# Designing a minibinder against PilM

The target is PilM, a type IV pilus biogenesis protein from Betaproteobacteria. The site is made mostly of loops, with strand and helix residues alongside, and it mixes polar and hydrophobic side chains.

Target sequence: MFLALVMFFTGKEAPRQAQITAAIQADSSATSFLAYGKAVRGYLNDHPTASGSVDDAALAAYFLPGYIRDDRWTNLVEGTSLYVFATDATEKGTVVRLFELSQRSVLVGAKNQVTGRLISANGFDTGIDLPAAIPNNAAVMMGR

Starting binder, 64 residues: MSYEEELRESLEEIAKNGASASGLAKLFRKMVKKVGIDAEKIEKITDEMRKFVRKNKVKAWPLQ

The predicted pose of the binder on its target:
Amino acid sequence: MFLALVMFFTGKEAPRQAQITAAIQADSSATSFLAYGKAVRGYLNDHPTASGSVDDAALAAYFLPGYIRDDRWTNLVEGTSLYVFATDATEKGTVVRLFELSQRSVLVGAKNQVTGRLISANGFDTGIDLPAAIPNNAAVMMGR
Amino acid sequence: MSYEEELRESLEEIAKNGASASGLAKLFRKMVKKVGIDAEKIEKITDEMRKFVRKNKVKAWPLQ
């Protein structure tokens, strides 16, 4: 009986532990994404005519102390538009967490693979066409 | 007419004629076309629409 109870409780805790781990990973990824985006915005505030992708050498002075560069994130500046985006498809949990941390910004979501448009993290089609450089299903945060 | 004034007038018309999530979605896309890809203005449009949704108890608005 005691071993069966331990196995029973352990079995119930395994799915919960996986959910907790996934939530921590989503929060870590979304926080890293936002920190990267903040550095890019800081650079653009000082360099308003910048265009193209702002590289890590240019961003070095704009990362917060202690930020570890996460190379999953990149940027593109096109005219007056900034796109901060993932270099590959992004876990939906990360996109949802990014939306929450952005105070539910309509400009945070993912690139829809069918339409190429920004779909906000809660499924709202914004009607905004995204550049071809952004991978399908990648997390996207627009701004400037 | 400024985008703020156009948004206000459009929301007043929607409230008068029966507010719905689909009507607000269409207004959002119209306003994005008017202001262009201007993140600050788009966020303000979203904030005003959220206020409208709460005041008028619009069901199923996804950006609540």

All structures and outcomes here come from computer models, and none has been checked at the bench. Every edit is to the binder, and each variant is compared with the reference, the best design up to that point.

1. Q: What happens on changing phenylalanine 28 to threonine, in helix 2? A: The calculation strongly disfavors it. Phe28 lies against the target's Val106, Phe124 and Thr126, and with threonine the model finds no reliable binding arrangement. A small, polar side chain probably cannot cover this largely hydrophobic patch. Phe28 stays.

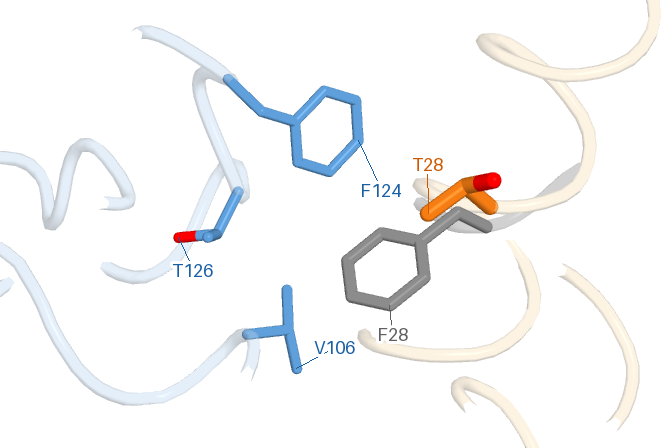
Phenylalanine 28 to threonine, overlaid on the reference pose near target Val106, Phe124 and Thr126, with the old side chain gray, the new one orange and target residues blue. Throughout, dashed lines are the polar contacts of just the one model drawn; the text counts only contacts that most of the models share.

2. Q: What about isoleucine 37 to phenylalanine, threonine 46 to glutamate and methionine 49 to leucine? A: Predicted affinity is much higher, and this becomes the reference. Loop residue Ile37 only grazes PilM, whereas Phe37 rests on target Ile128 and Asp129 and makes a backbone hydrogen bond to Ser81. In helix 3, Glu46 keeps threonine's contact with target Val106 and adds a hydrogen bond to its backbone. Position 49 has no lasting contact either way. Nearby, binder Asp38 and Ala39 gain hydrogen bonds to target Thr80 and Ser81. Fuller packing and added hydrogen bonds plausibly help, but the edits cannot be credited separately.

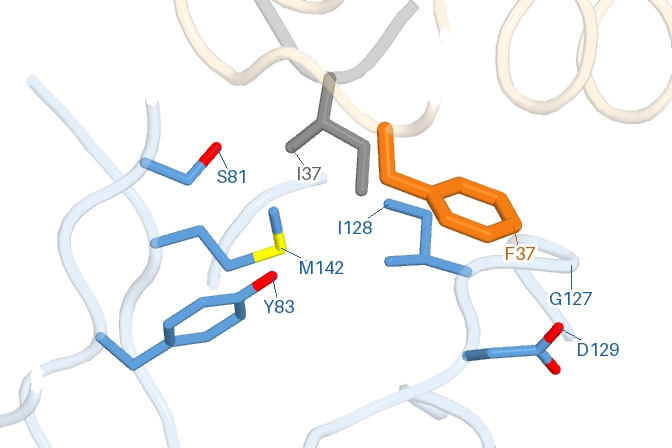
Isoleucine 37 to phenylalanine, with target Ser81, Tyr83, Ile128, Asp129 and Met142.

3. Q: How does proline 62 to phenylalanine fare, in the C-terminal tail? A: It is predicted to improve binding and is carried forward. Both residues touch target Phe124 and hydrogen bond through the backbone to Asn122, though proline's bond to Arg104 is lost. Binder Trp61 gains contacts with target Asn122 and Gly123, while binder Leu63 lets go of Val106 and Phe124. An aromatic ring may suit the Phe124 surface better, with the tail resettling around it.

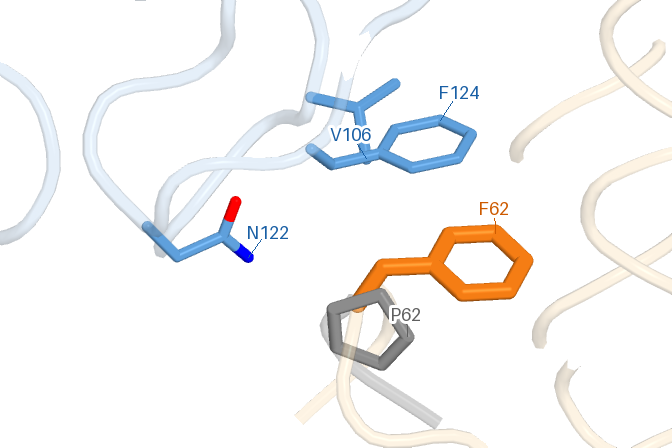
Proline 62 to phenylalanine, with target Val106, Asn122 and Phe124.

4. Q: Does changing glutamine 64 to glutamate matter? A: Predicted affinity is essentially unchanged, so the reference stands. This last residue hydrogen bonds to target Arg104 through its backbone in both designs, which may explain why the added charge does so little.

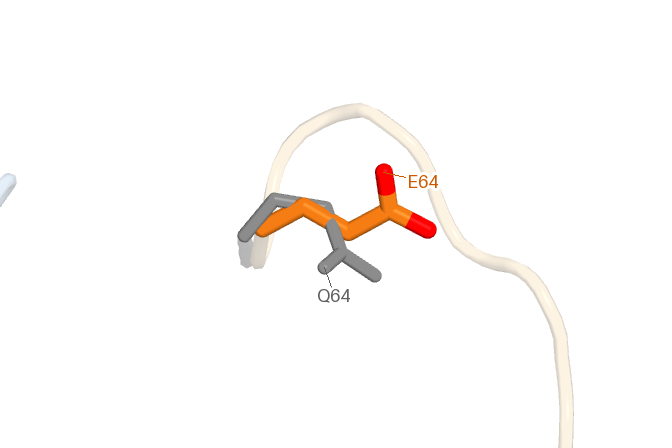
Glutamine 64 to glutamate, with no target residue near enough to be drawn.

5. Q: What comes of arginine 29 to glycine, aspartate 38 to histidine and glutamate 43 to valine? A: The set is heavily disfavored by the calculation and is dropped. In the reference, Arg29 hydrogen bonds to the backbone of target Asp125, Asp38 bonds to Thr80, and Glu43 leans on Leu107. The variant has no dependable pose. Lost hydrogen bonds could be responsible, as could glycine loosening helix 2.

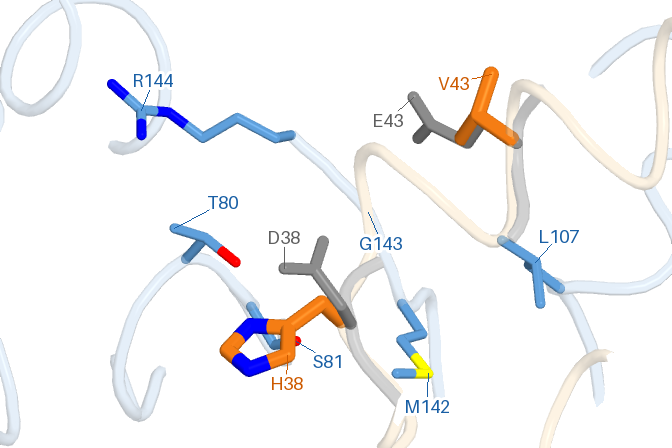
Glutamate 43 to valine and aspartate 38 to histidine, overlaid on the reference pose near target Thr80, Ser81 and Leu107.

6. Q: And arginine 29 to phenylalanine, glycine 36 to aspartate, aspartate 47 to alanine and glutamine 64 to glutamate? A: The calculation favors this combination, making it the new reference. Phe29 trades arginine's hydrogen bond for packing on target Phe124 and Thr126. The binder shifts, with Phe28 leaving those two residues and reaching target Leu107, while Phe37 picks up Leu107 and Met142. Asp36 touches target Thr80, where glycine had no lasting contact, and Glu64 adds a backbone bond to Asn122. Position 47 stays off the interface. Broader hydrophobic coverage is a plausible reason, though no edit is isolated here.

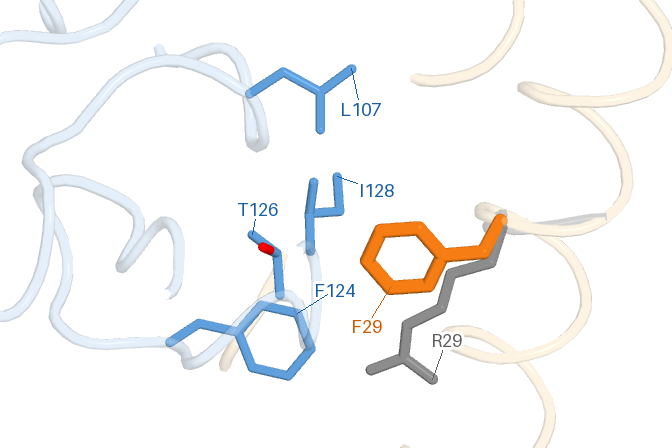
Arginine 29 to phenylalanine, with the old binder overlaid on the new pose near target Leu107, Phe124, Thr126 and Ile128.

7. Q: How does helix 3 respond to alanine 39 to glutamine, isoleucine 42 to asparagine and glutamate 46 to methionine? A: Predicted affinity falls sharply, and the edits are discarded. Ala39 sits against target Arg41, Gly143 and Arg144, Ile42 covers Leu107, and Glu46 hydrogen bonds to Ser105 and the Val106 backbone. The variant cannot be placed with confidence. Glutamine may crowd a tight spot, asparagine is a poor partner for leucine, and methionine cannot replace glutamate's hydrogen bonds.

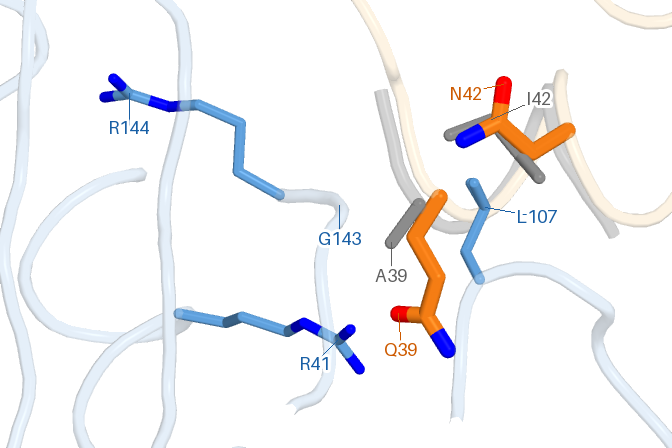
Alanine 39 to glutamine and isoleucine 42 to asparagine, with target Arg41, Leu107, Gly143 and Arg144.

8. Q: What is the effect of alanine 25 to methionine, valine 32 to leucine and glutamate 64 to leucine? A: The calculation sees little difference, and the reference is kept. The longer Met25 and Leu32 turn glancing contacts with target Phe124 and Leu107, respectively, into real packing. However, binder Phe28 loses Leu107, and Leu64 keeps its backbone bond to target Arg104 but not Asn122. Gains and losses may cancel.

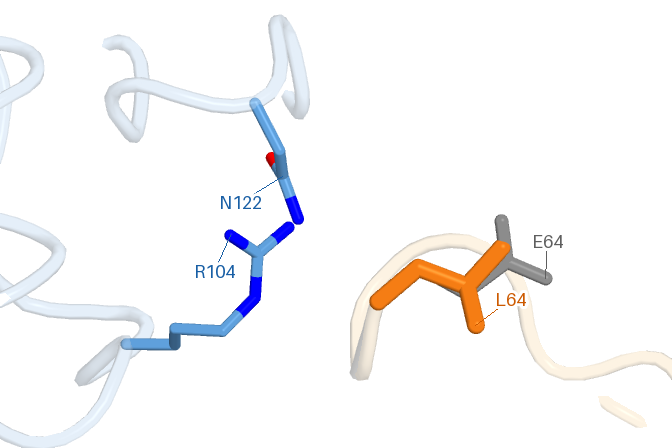
Glutamate 64 to leucine, with target Arg104 and Asn122.

9. Q: What follows from aspartate 36 to glycine, phenylalanine 37 to histidine and phenylalanine 62 to proline? A: They are predicted to impair binding severely and are not kept. In the reference, Asp36 touches target Thr80, Phe37 packs on Leu107 and Met142, and Phe62 covers Val106 and Phe124. No convincing pose remains. Gly36 and Pro62 both appear in earlier references, so suspicion falls on the more polar histidine or on the combination.

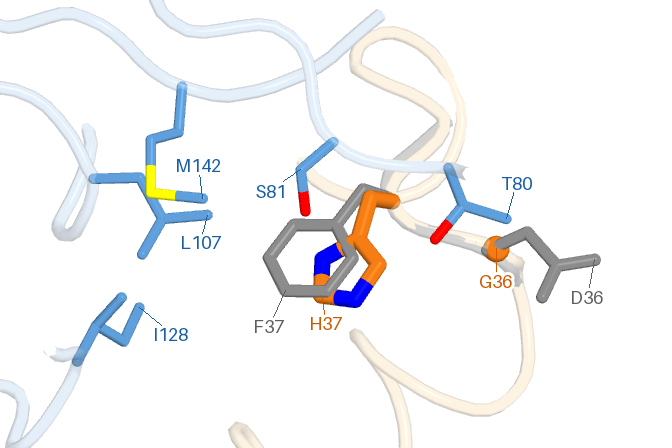
Phenylalanine 37 to histidine and aspartate 36 to glycine, overlaid on the reference pose near target Thr80, Leu107, Ile128 and Met142.

10. Q: How about aspartate 36 to asparagine, glutamate 46 to alanine and phenylalanine 62 to isoleucine? A: Predicted affinity is far lower, so the reference holds. The model no longer settles on a complex. Asparagine is a modest change beside target Thr80, but alanine removes the group that bonds to target Ser105 and Val106, and isoleucine offers Phe124 no aromatic ring. Either loss might contribute.

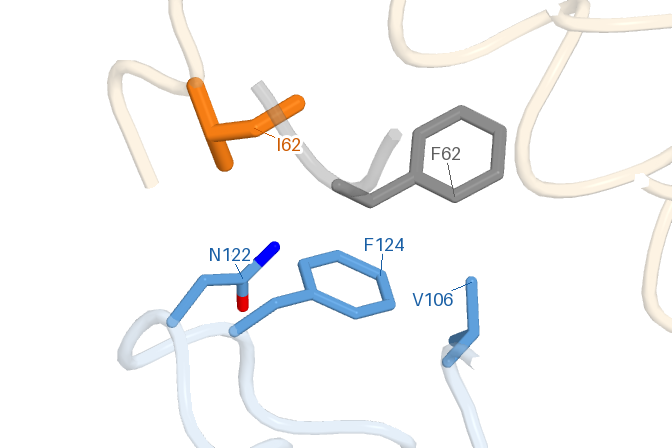
Phenylalanine 62 to isoleucine, overlaid on the reference pose near target Val106, Asn122 and Phe124.

11. Q: What do aspartate 36 to tyrosine, isoleucine 42 to tryptophan and glutamate 43 to leucine do? A: The calculation disfavors them by a wide margin, and they are set aside. Glu43 only brushes target Gln103, but Asp36 and Ile42 already sit against Thr80 and Leu107. Large rings there may not fit, which could explain why no reliable pose emerges.

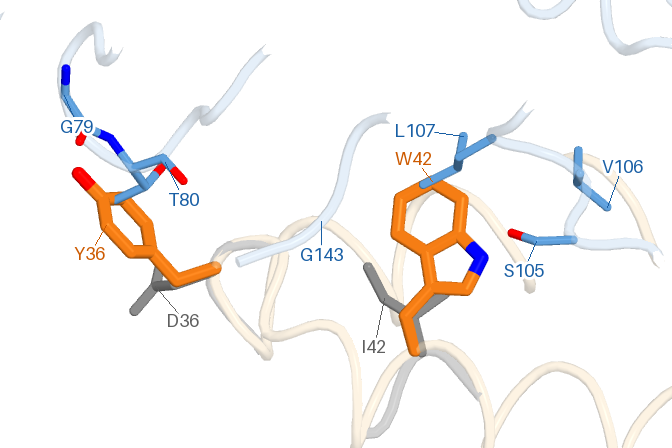
Isoleucine 42 to tryptophan and aspartate 36 to tyrosine, overlaid on the reference pose near target Thr80, Val106 and Leu107.

12. Q: What results from aspartate 38 to methionine, glutamate 46 to glycine and leucine 63 to glutamate? A: Binding is predicted to be much weaker, and the reference remains. The variant's placement is uncertain. Asp38 and Leu63 only skim the target in the reference, so Gly46 is the likeliest cause: it gives up the hydrogen bonds to target Ser105 and Val106 and may destabilize helix 3.

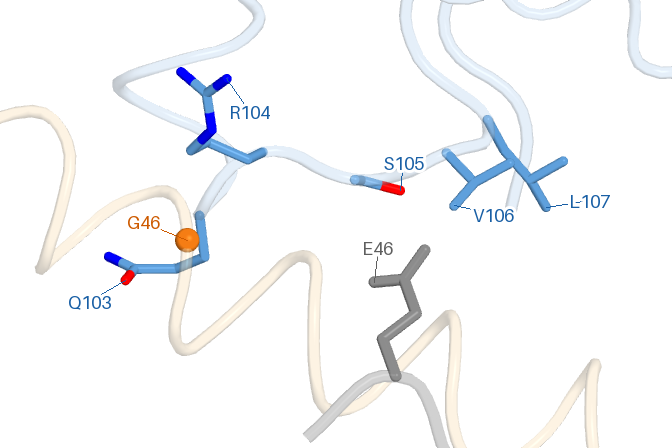
Glutamate 46 to glycine, overlaid on the reference pose near target Arg104, Ser105, Val106 and Leu107.

13. Q: What does phenylalanine 62 to serine do alone? A: It is predicted to impair binding greatly, so Phe62 stays. Serine could in principle keep the backbone bond to target Asn122, yet no trustworthy pose is found. This points to nonpolar packing around target Val106 and Phe124, which the earlier proline partly supplied.

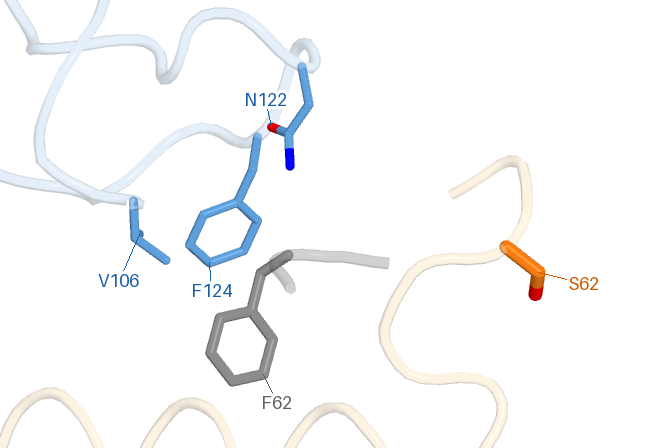
Phenylalanine 62 to serine, overlaid on the reference pose near target Val106, Asn122 and Phe124.

14. Q: Where do alanine 25 to glutamate, aspartate 36 to asparagine, phenylalanine 37 to leucine and leucine 63 to arginine lead? A: Predicted affinity drops steeply, and none is adopted. Ala25 and Leu63 lightly touch target Phe124 and Val106, respectively, so both edits bring charge near hydrophobic surface. The others alter the loop facing target Thr80, Leu107 and Met142. With no reliable pose to inspect, the cause stays open.

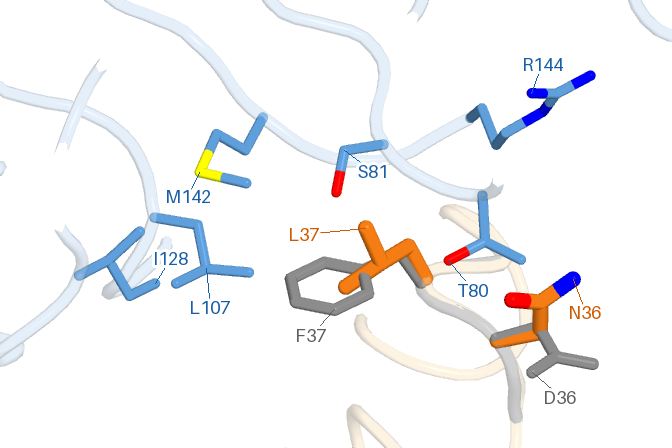
Phenylalanine 37 to leucine and aspartate 36 to asparagine, overlaid on the reference pose near target Thr80, Leu107, Ile128 and Met142.

15. Q: What about phenylalanine 37 to glycine, glutamate 46 to serine, alanine 47 to glutamate and glutamate 64 to glutamine? A: The variant is strongly disfavored by the calculation and is left behind. It has no credible pose. Glycine removes the packing on target Leu107 and Met142, and serine may be too short to bond to Ser105 and Val106. The other edits seem less likely causes, since position 47 has no lasting contact and position 64 bonds through its backbone.

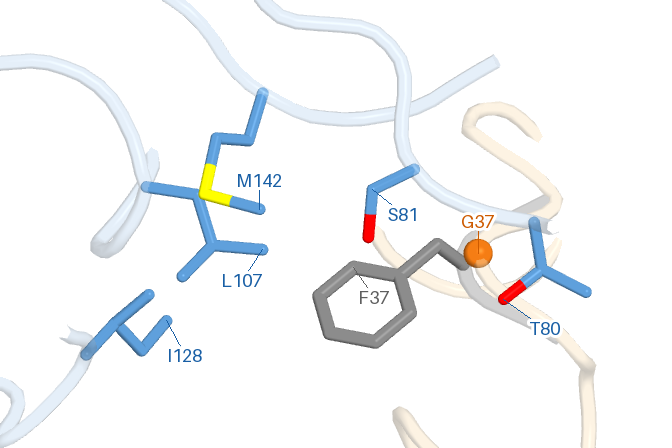
Phenylalanine 37 to glycine, overlaid on the reference pose near target Leu107, Ile128 and Met142.

16. Q: What happens with lysine 26 to glutamate, phenylalanine 29 to arginine and phenylalanine 37 to asparagine? A: Predicted affinity is about level, and the reference is retained. The binder shifts, with Arg29 again bonding to the backbone of target Asp125 and binder Phe28 returning to Phe124 and Thr126. Asn37 swaps the packing on target Leu107 and Met142 for hydrogen bonds to Ser81 and the Asp129 backbone. Position 26 has no lasting contact. These polar interactions apparently compensate, so a ring at 37 is not essential in every pose.

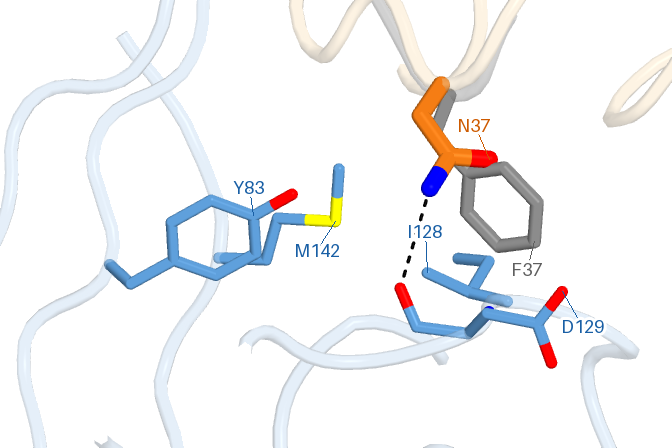
Phenylalanine 37 to asparagine, with the old binder overlaid on the new pose near target Tyr83, Ile128, Asp129 and Met142.

The best design overall is variant 6, which includes the edits of variants 2 and 3. Its modelled interface is confident, and its predicted affinity is far above that of the starting binder.

Final sequence: MSYEEELRESLEEIAKNGASASGLAKLFFKMVKKVDFDAEKIEKIEAELRKFVRKNKVKAWFLE

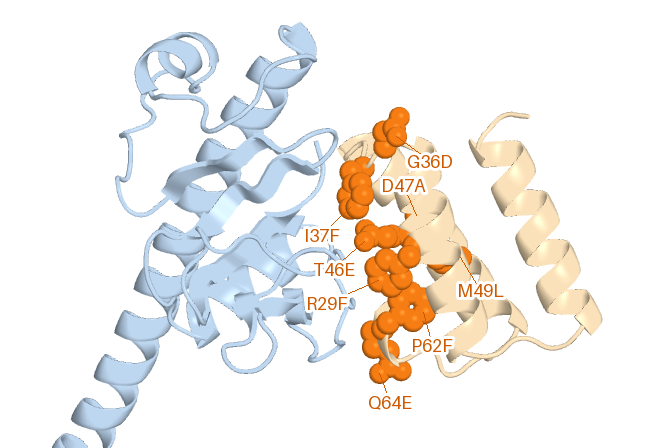
The whole final complex, with the target pale blue, the binder pale orange and side chains that differ from the start as orange spheres.

So what does PilM want? The predictions favor aromatic cover for its Val106, Leu107 and Phe124, supplied by binder Phe28, Phe29 and Phe62. Single edits support positions 28 and 62, where small polar replacements are strongly disfavored. Binder Phe37 extends the packing to target Met142, although asparagine is tolerated there alongside Arg29 in a shifted pose.

In helix 3, the predictions favor a small residue at 39, a medium hydrophobic one at 42, and glutamate at 46 to hydrogen bond with target Ser105 and Val106. Binder Arg50, never edited, bonds to the backbone of target Arg104. Position 64 works through its backbone and accepts varied side chains. On the weaker evidence of combined edits, the calculations advise against replacing Glu46, placing large rings at 36 and 42, or adding charge beside the target's hydrophobic patch.